# Reading mutations in a nanobody against the NrdR ATP-cone domain

An arginine stands among valines and alanines on a mostly helical face of the target, the ATP-cone domain of the transcriptional repressor NrdR from Thermosipho melanesiensis. Every structure and binding effect described here is computed, and none has been measured.

Target sequence: VFVVKKDGKREKFDRAKILNGVMKACEKTNVTLEEIEKLVDDVVNDVQKSGNLEILTLEIGKLVMEKLKKLNGVAYVRFASVYKDFREIDQ

Starting nanobody: EVQLVESGGGLVRAGGSLRLSCAASLRVFPDDAVVLGWFRQDPGKEREFVAAISREYDITSYPDSVKGRFTISKDNARNAVYLQMNNLKPEDTAVYYCAVAIYRRSRGRWFDYWGQGTQVTVSS

Folding the sequences together gives this model.
């Protein structure tokens, strides 16, 4: 699966970038690393199950936000606040 | 320099209402993201998340313990944030803190700022 950025640049799907973005949103919260890893794995599974060869960075962000909302409200609002300006999870 | 000043705390009977206010003096750059929030703390316990709102998008979140009873709101022109607390219970007794988190894109990280706190006491 390839990730298509807003500027058209394409990269192979990278779990580590998702993980880093979620970890930043969860700074100083009660969310454990184990919970973060599970969330990221669920996002990866959703991407793979879609069957799409390509996915927009924006759509990955939406998947993360759905799961964060259930996990931790502070992390959710933090991630959502940077959503439109943050084309990659960690850049 | 960021300064946060809370007001509106006090003593109220169970079932009553209070409205907390927080005036913030903060410098925000155009590319920054800002989250405004309220936390509370009993002596000897960890701070508990109460409410958060994004400054730009009006996205909110609440824990189940206050959902439906508490409402966070903001006034961006005055850099103010509010917490309307209805149907108060003795369990809501705590020191309430205003909080601001700023994601500074130039630094790639979140910076947290806290008020001094205002006491809310709910009697039976």
């Amino acid at each position: 699966v390839f990730v298509v950025k807003k500027d058209g640049k394409r990269e192979k799907f990278d779990r580590a970038k998702i993980l880093n973005g979620v970890m930043k949103a969860c700074e100083k919260t009660n969310v454990t690393l184990e919970e973060i890893e599970k969330l990221v794995d669920d996002v990866v599974n959703d991407v793979q199950k879609s069957g799409n060869l390509e996915i927009l960075t924006l759509e990955i962000g939406k998947l993360v936000m759905e799961k964060l909302k259930k996990l931790n409200g502070v992390a959710y609002v933090r991630f959502a606040s940077v959503y439109k300006d943050f084309r990659e999870i960690d850049q | 320099e960021v300064q946060l000043v809370e007001s509106g705390g006090g003593l109220v009977r169970a079932g009553g209402s209070l409205r907390l206010s927080c005036a913030a003096s903060l410098r925000v750059f155009p590319d920054d993201a800002v989250v405004l929030g309220w936390f509370r703390q009993d002596p000897g316990k960890e701070r508990e998340f109460v409410a958060a709102i994004s400054r730009e998008y009006d996205i909110t979140s609440y824990p189940d313990s206050v959902k439906g009873r508490f409402t966070i709101s903001k006034d961006n022109a005055r850099n103010a944030v509010y917490l309307q607390m209805n149907n108060l219970k003795p369990e809501d007794t705590a020191v309430y803190y205003c909080a601001v988190a700023i994601y500074r894109r130039s630094r790639g990280r979140w910076f947290d700022y806290w008020g001094q706190g205002t006491q809310v006491t709910v009697s039976s």

Residues are numbered sequentially along each chain, without an antibody numbering scheme. That arginine, the target's Arg78, initially forms a salt bridge with the nanobody's Asp112. All mutations are in the nanobody, and each design is built from and compared with the reference, the best design up to that point.

## S54I

Problem: What happens when CDR2's Ser54 becomes isoleucine?

Solution: Predicted affinity is far lower, and the design is dropped. Serine only grazes the target's Val77 and Ser81, and with isoleucine no reliable pose emerges. The branched side chain probably lacks room.

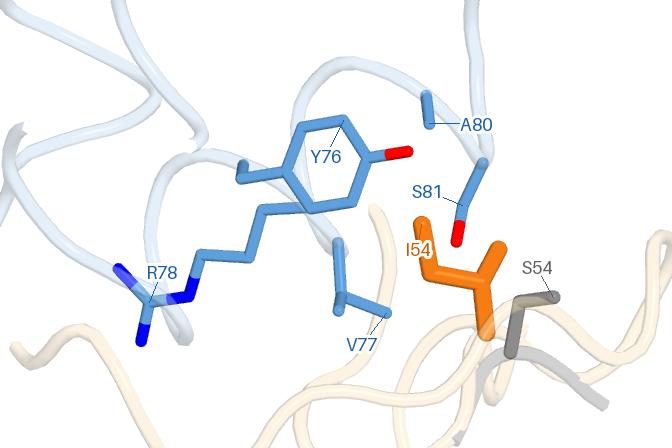
S54I overlaid on the reference pose near the target's Val77 and Ser81, with the old side chain gray, the new one orange and target residues blue. These views use one predicted model apiece and draw its polar contacts as dashes; the description keeps to bonds found in a majority of the models.

## D112E

Problem: How does lengthening CDR3's Asp112 to glutamate affect binding?

Solution: The design is more likely to bind, by the model, and becomes the reference. Glutamate keeps the salt bridge to the target's Arg78 and also rests against its Lys28. The extra reach plausibly lets one acid serve both basic neighbors.

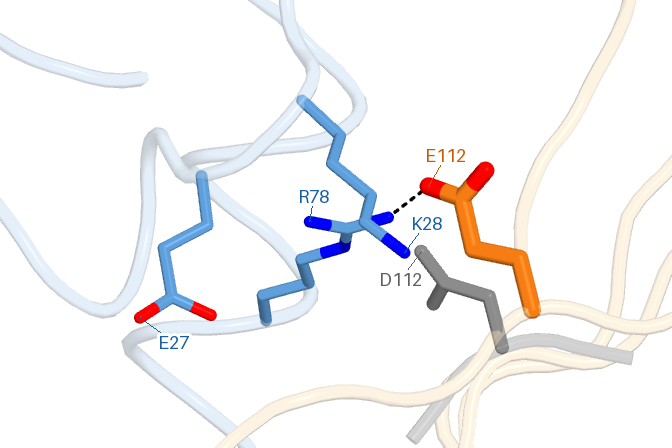
D112E beside the target's Glu27, Lys28 and Arg78.

## Y103F/R105K

Problem: In CDR3, Tyr103 becomes phenylalanine and Arg105 lysine. What follows?

Solution: Predicted affinity is about the same, so the reference stays. Phenylalanine retains tyrosine's contact with the target's Val82 and adds its Lys24, while lysine loses arginine's faint touch on the target's Gln91. The tyrosine hydroxyl appears dispensable.

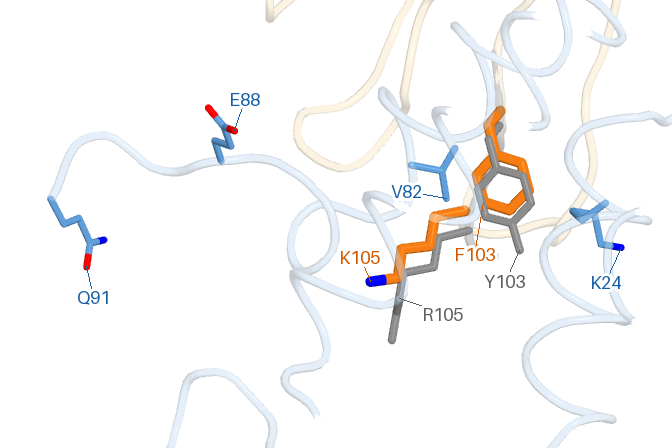
Y103F/R105K with the target's Lys24, Val82 and Gln91.

## W110K/E112L

Problem: What if CDR3's Trp110 becomes lysine and Glu112 leucine?

Solution: Binding is far less likely, by the model, and neither mutation is kept. In the reference, Trp110 lies against the target's Arg78 and Val82 and hydrogen-bonds with its Lys24 backbone and Glu27, while Glu112 supplies the salt bridge. The variant has no dependable pose. Losing a broad ring and adding positive charge near basic residues could both hurt.

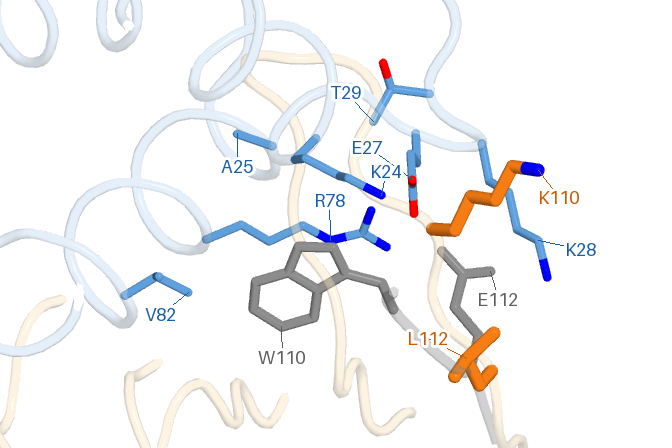
W110K/E112L overlaid on the reference pose near the target's Lys24, Lys28, Arg78 and Val82.

## R109E/E112T

Problem: CDR3's Arg109 becomes glutamate and Glu112 threonine. How does the design compare?

Solution: Predicted affinity hardly changes, and the reference stands. Either residue at 109 just brushes the target's Glu27. Threonine gives up the target's Lys28 and only skims Arg78, and the nanobody's Ala33 loses the target's Ser81. The contacts do not explain why these losses are tolerated.

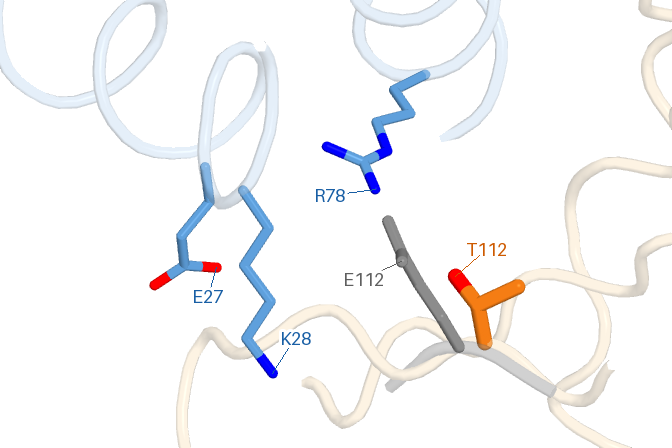
E112T near the target's Lys28 and Arg78.

## Y103L

Problem: What does leucine do in place of CDR3's Tyr103?

Solution: It lowers predicted affinity and is discarded. Leucine still meets the target's Val82, and the nanobody's Trp110 gains contacts, but its Ala33 and Glu112 lose the target's Ser81 and Lys28, respectively. Since phenylalanine is tolerated, a flat ring may help seat the loop.

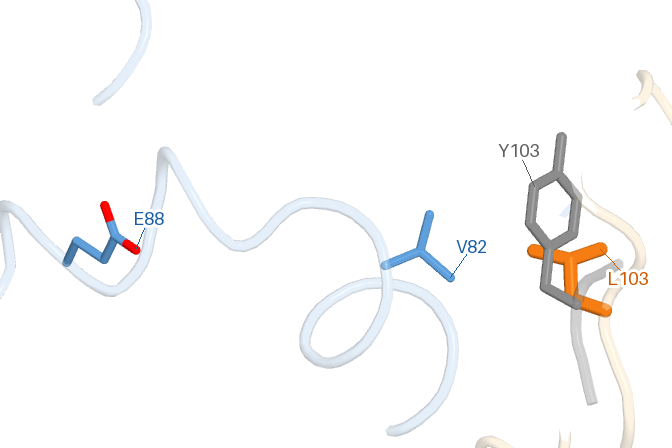
Y103L with the target's Val82 and Glu88.

## Y57V/T60E

Problem: In CDR2, Tyr57 becomes valine and Thr60 glutamate. Which way does binding move?

Solution: Predicted affinity rises, making this the reference. Tyrosine lies along the target's Ser81, Lys84 and Asp85, whereas valine meets Ala80 and Lys84. Position 60 remains marginal to the target's Tyr76 and Val77. The nanobody's Ser54 gains a hydrogen bond to the target's Ser81, and Trp110 gains contact with the target's Glu27. A smaller residue at 57 may let CDR2 settle closer, though neither mutation is tested alone.

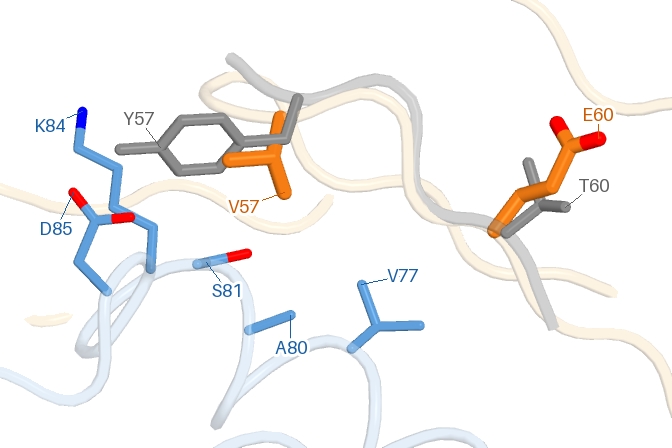
Y57V/T60E beside the target's Val77, Ala80, Ser81 and Lys84.

## P30S/A33T

Problem: What comes of changing CDR1's Pro30 to serine and Ala33 to threonine?

Solution: By the model, this design is less likely to bind, and it is set aside. Position 30 has no lasting target contact either way. Threonine keeps alanine's contacts with the target's Ser81 and Val82 and hydrogen-bonds to Asp85, but the nanobody's Val57 leaves the target's Ala80. Added bulk or a loop loosened by losing proline might outweigh the new bond.

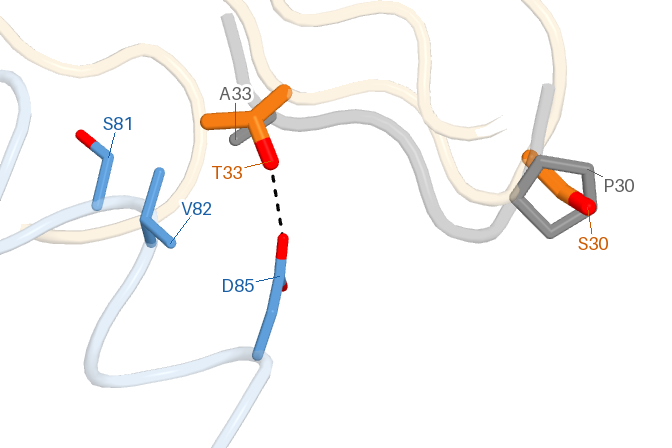
P30S/A33T with the target's Ser81, Val82 and Asp85.

## F29S/V57Y

Problem: CDR1's Phe29 becomes serine, and CDR2's Val57 returns to tyrosine. What is the effect?

Solution: Predicted affinity falls, so the reference is retained. Neither residue at 29 steadily contacts the target. Tyrosine keeps the target's Lys84 but trades Ala80 for Ser81, and the nanobody's Trp110 loses the target's Glu27. This fits a preference for valine, although Phe29 may also support its own loop.

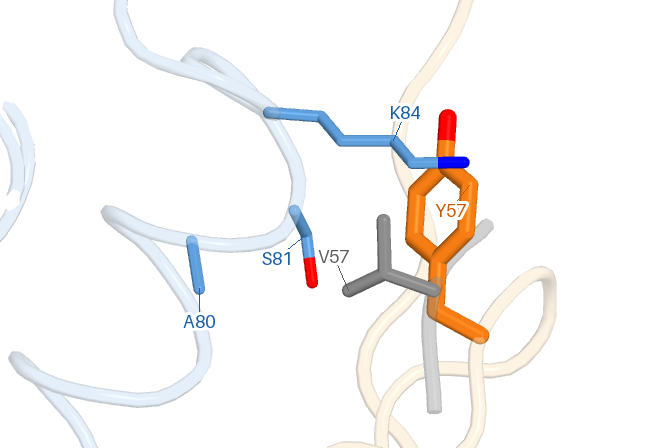
V57Y against the target's Ala80, Ser81 and Lys84.

## A52W/G108E

Problem: What if CDR2's Ala52 becomes tryptophan and CDR3's Gly108 glutamate?

Solution: The model makes binding far less likely, and the pair is rejected. Alanine sits against the target's Val77 and glycine lightly touches its Lys24; the variant finds no convincing pose. Tryptophan may overfill the space, or the loop may need glycine's flexibility.

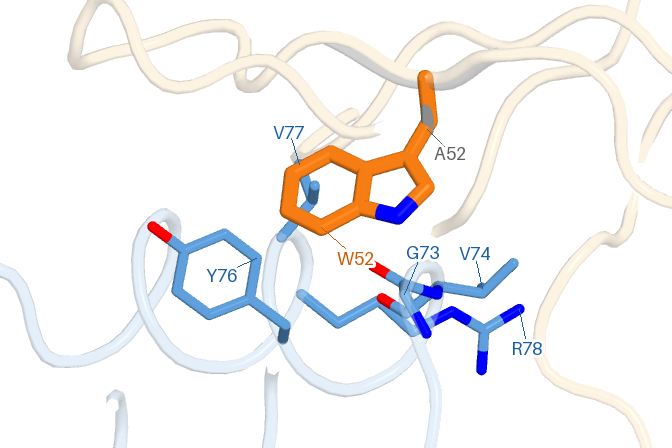
A52W overlaid on the reference pose near the target's Val74, Tyr76 and Val77.

## S54I/E112W

Problem: How does isoleucine at CDR2's Ser54 fare with tryptophan at CDR3's Glu112?

Solution: Predicted affinity drops sharply, leaving the reference in place. The mutations remove the side chains that bond to the target's Ser81 and Arg78, and the model cannot place the nanobody reliably. S54I is damaging by itself, so little can be concluded about tryptophan.

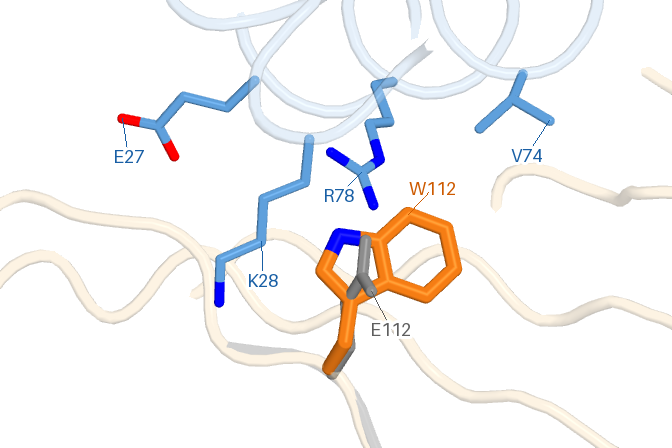
E112W overlaid on the reference pose near the target's Lys28, Val74 and Arg78.

## S61Y/R109W

Problem: CDR2's Ser61 becomes tyrosine and CDR3's Arg109 tryptophan. What does the model predict?

Solution: The design is much less likely to bind, by the model, and is not kept. Serine nestles against the target's Gly73 and Tyr76, while arginine sits near the like-charged target Lys28. Despite removing that possible repulsion, the variant has no trustworthy pose. Crowding at 61 is one plausible cause.

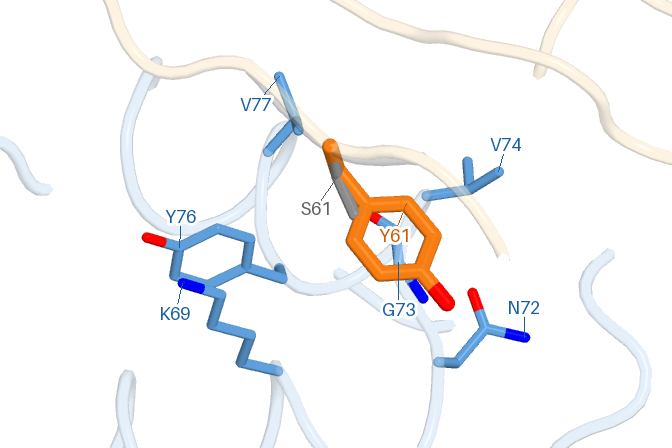
S61Y overlaid on the reference pose near the target's Gly73, Tyr76 and Val77.

## A33L/E56N

Problem: What follows when CDR1's Ala33 becomes leucine and CDR2's Glu56 asparagine?

Solution: Predicted affinity is lower, and both are dropped. Leucine adds the target's Asp85 to Ser81 and Val82, while asparagine loses glutamate's glancing contact with the target's Ser81 and Lys84. The nanobody's Arg105 gains a salt bridge to that aspartate, but its Val57, Tyr103 and Trp110 lose contacts. A larger residue at 33 may prop the surfaces apart.

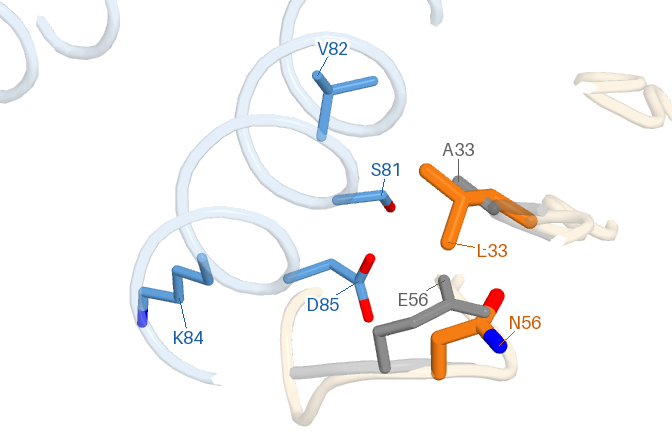
A33L/E56N with the target's Ser81, Val82, Lys84 and Asp85.

## E56D/A101M

Problem: CDR2's Glu56 becomes aspartate and CDR3's Ala101 methionine. How does binding respond?

Solution: Higher predicted affinity makes this the new reference. Either acid at 56 only skims the target's Ser81 and Lys84. Alanine scarcely reaches the target's Arg78, whereas methionine lies against its Val74. That hydrophobic contact is a plausible explanation, but the two mutations are not separated.

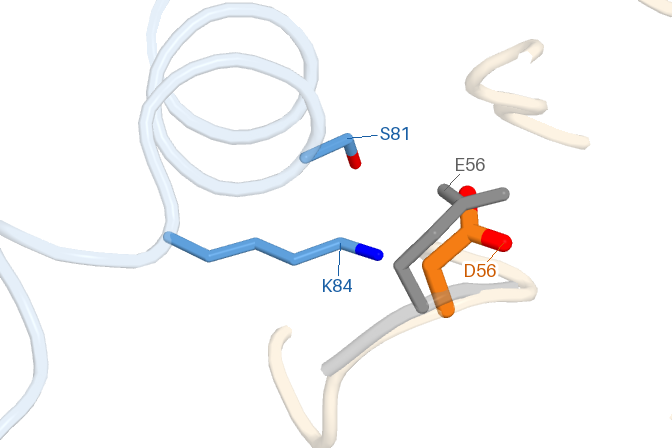
E56D near the target's Ser81 and Lys84.

## I59Y/S61L

Problem: In CDR2, what if Ile59 becomes tyrosine and Ser61 leucine?

Solution: Binding becomes far less likely, by the model, and the reference holds. Position 59 keeps the target's Ala80 but exchanges Tyr76 and Val77 for Lys84; position 61 keeps Tyr76 but exchanges Gly73 for Val77. The pose shifts, making new contacts but pulling the nanobody's Ala33 off the target's Ser81 and Val82, and Val35 off the target's Arg78. The added bulk seems to displace the nanobody.

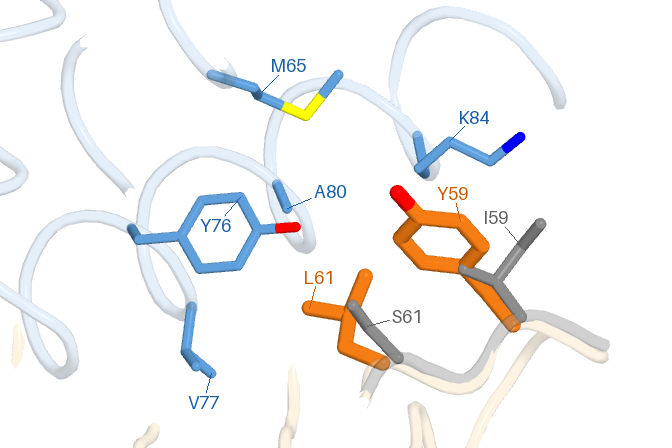
I59Y/S61L, with the old binder overlaid on the new pose, near the target's Tyr76, Val77, Ala80 and Lys84.

## S54M/S61V

Problem: What happens when CDR2's Ser54 becomes methionine and Ser61 valine?

Solution: Predicted affinity is much lower, and neither is carried forward. Methionine replaces the hydrogen bond to the target's Ser81 with packing along Ala80, Ser81 and Lys84. Valine adds the target's Val77 to Gly73 and Tyr76. Meanwhile, the nanobody's Val57 and Ile59 both lose the target's Ala80, and Ile59 also loses Val77, suggesting that the larger side chains push their neighbors away.

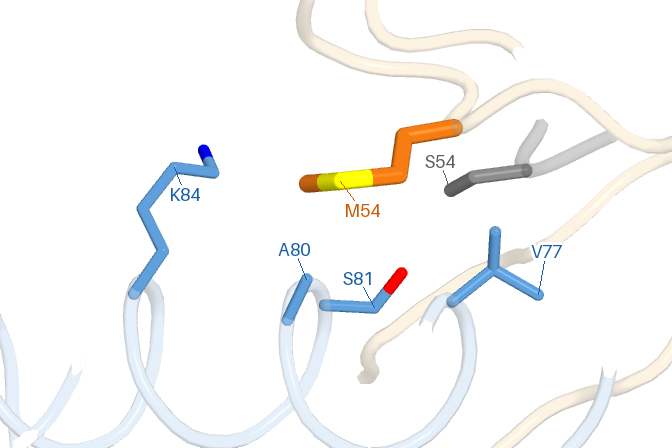
S54M beside the target's Val77, Ala80, Ser81 and Lys84.

## I59M/E112I

Problem: CDR2's Ile59 becomes methionine and CDR3's Glu112 isoleucine. What is the result?

Solution: Predicted affinity is essentially level, so the reference remains. Methionine keeps the target's Tyr76 and Ala80 and swaps Val77 for Met65. Isoleucine retains the target's Lys28 without the Arg78 salt bridge. Hydrogen bonding to the target's Lys24 passes from the nanobody's Gly108 to Tyr103. Again, the salt bridge appears replaceable.

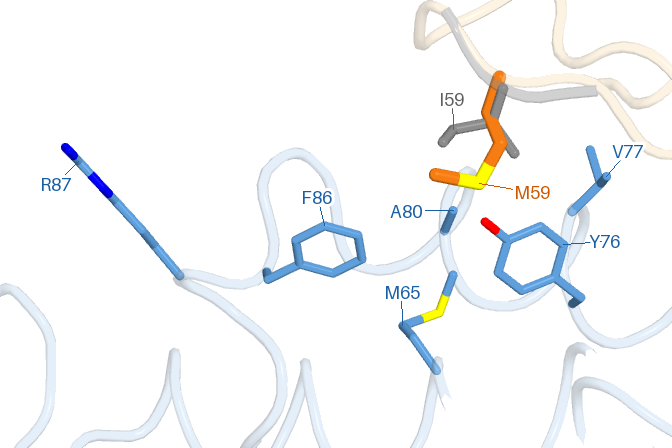
I59M near the target's Met65, Tyr76, Val77 and Ala80.

## What the predictions favor

The best design carries E56D/Y57V/T60E/A101M/D112E. Its predicted affinity is far higher than the starting nanobody's, with moderate confidence in the modelled interface.

Final sequence: EVQLVESGGGLVRAGGSLRLSCAASLRVFPDDAVVLGWFRQDPGKEREFVAAISRDVDIESYPDSVKGRFTISKDNARNAVYLQMNNLKPEDTAVYYCAVMIYRRSRGRWFEYWGQGTQVTVSS

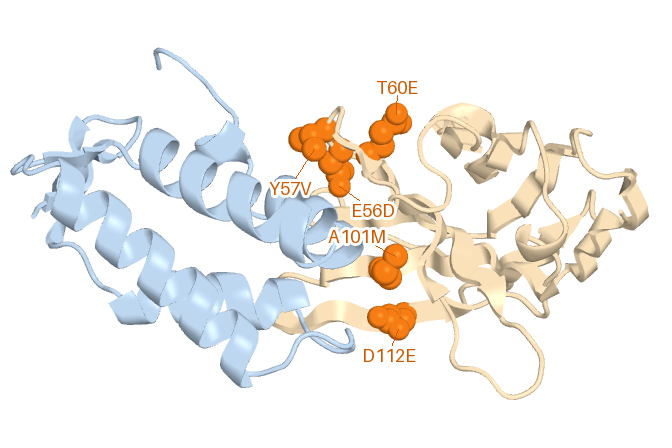
The whole final complex, with the target pale blue, the nanobody pale orange and side chains that differ from the start as orange spheres.

The predictions favor hydrophobic cover for the target's Val74 and Val77, supplied by the nanobody's Val35, Phe39, Phe49, Ala52 and Met101. Along the target's Tyr76 and Ala80, they favor modest aliphatic residues at 57 and 59.

In CDR3, the favored arrangement has an aromatic ring at 103 against the target's Val82, and Trp110 spanning the target's Lys24, Glu27, Arg78 and Val82. Glutamate outperforms aspartate at 112, although threonine and isoleucine are tolerated alongside other mutations.

Small residues are favored where the nanobody meets the target closely: Ala33, Ala52, Ser54 and Ser61. Every design that enlarges one has lower predicted affinity, though only S54I is tested alone. Avoid bulk at these positions, even when it offers a new contact.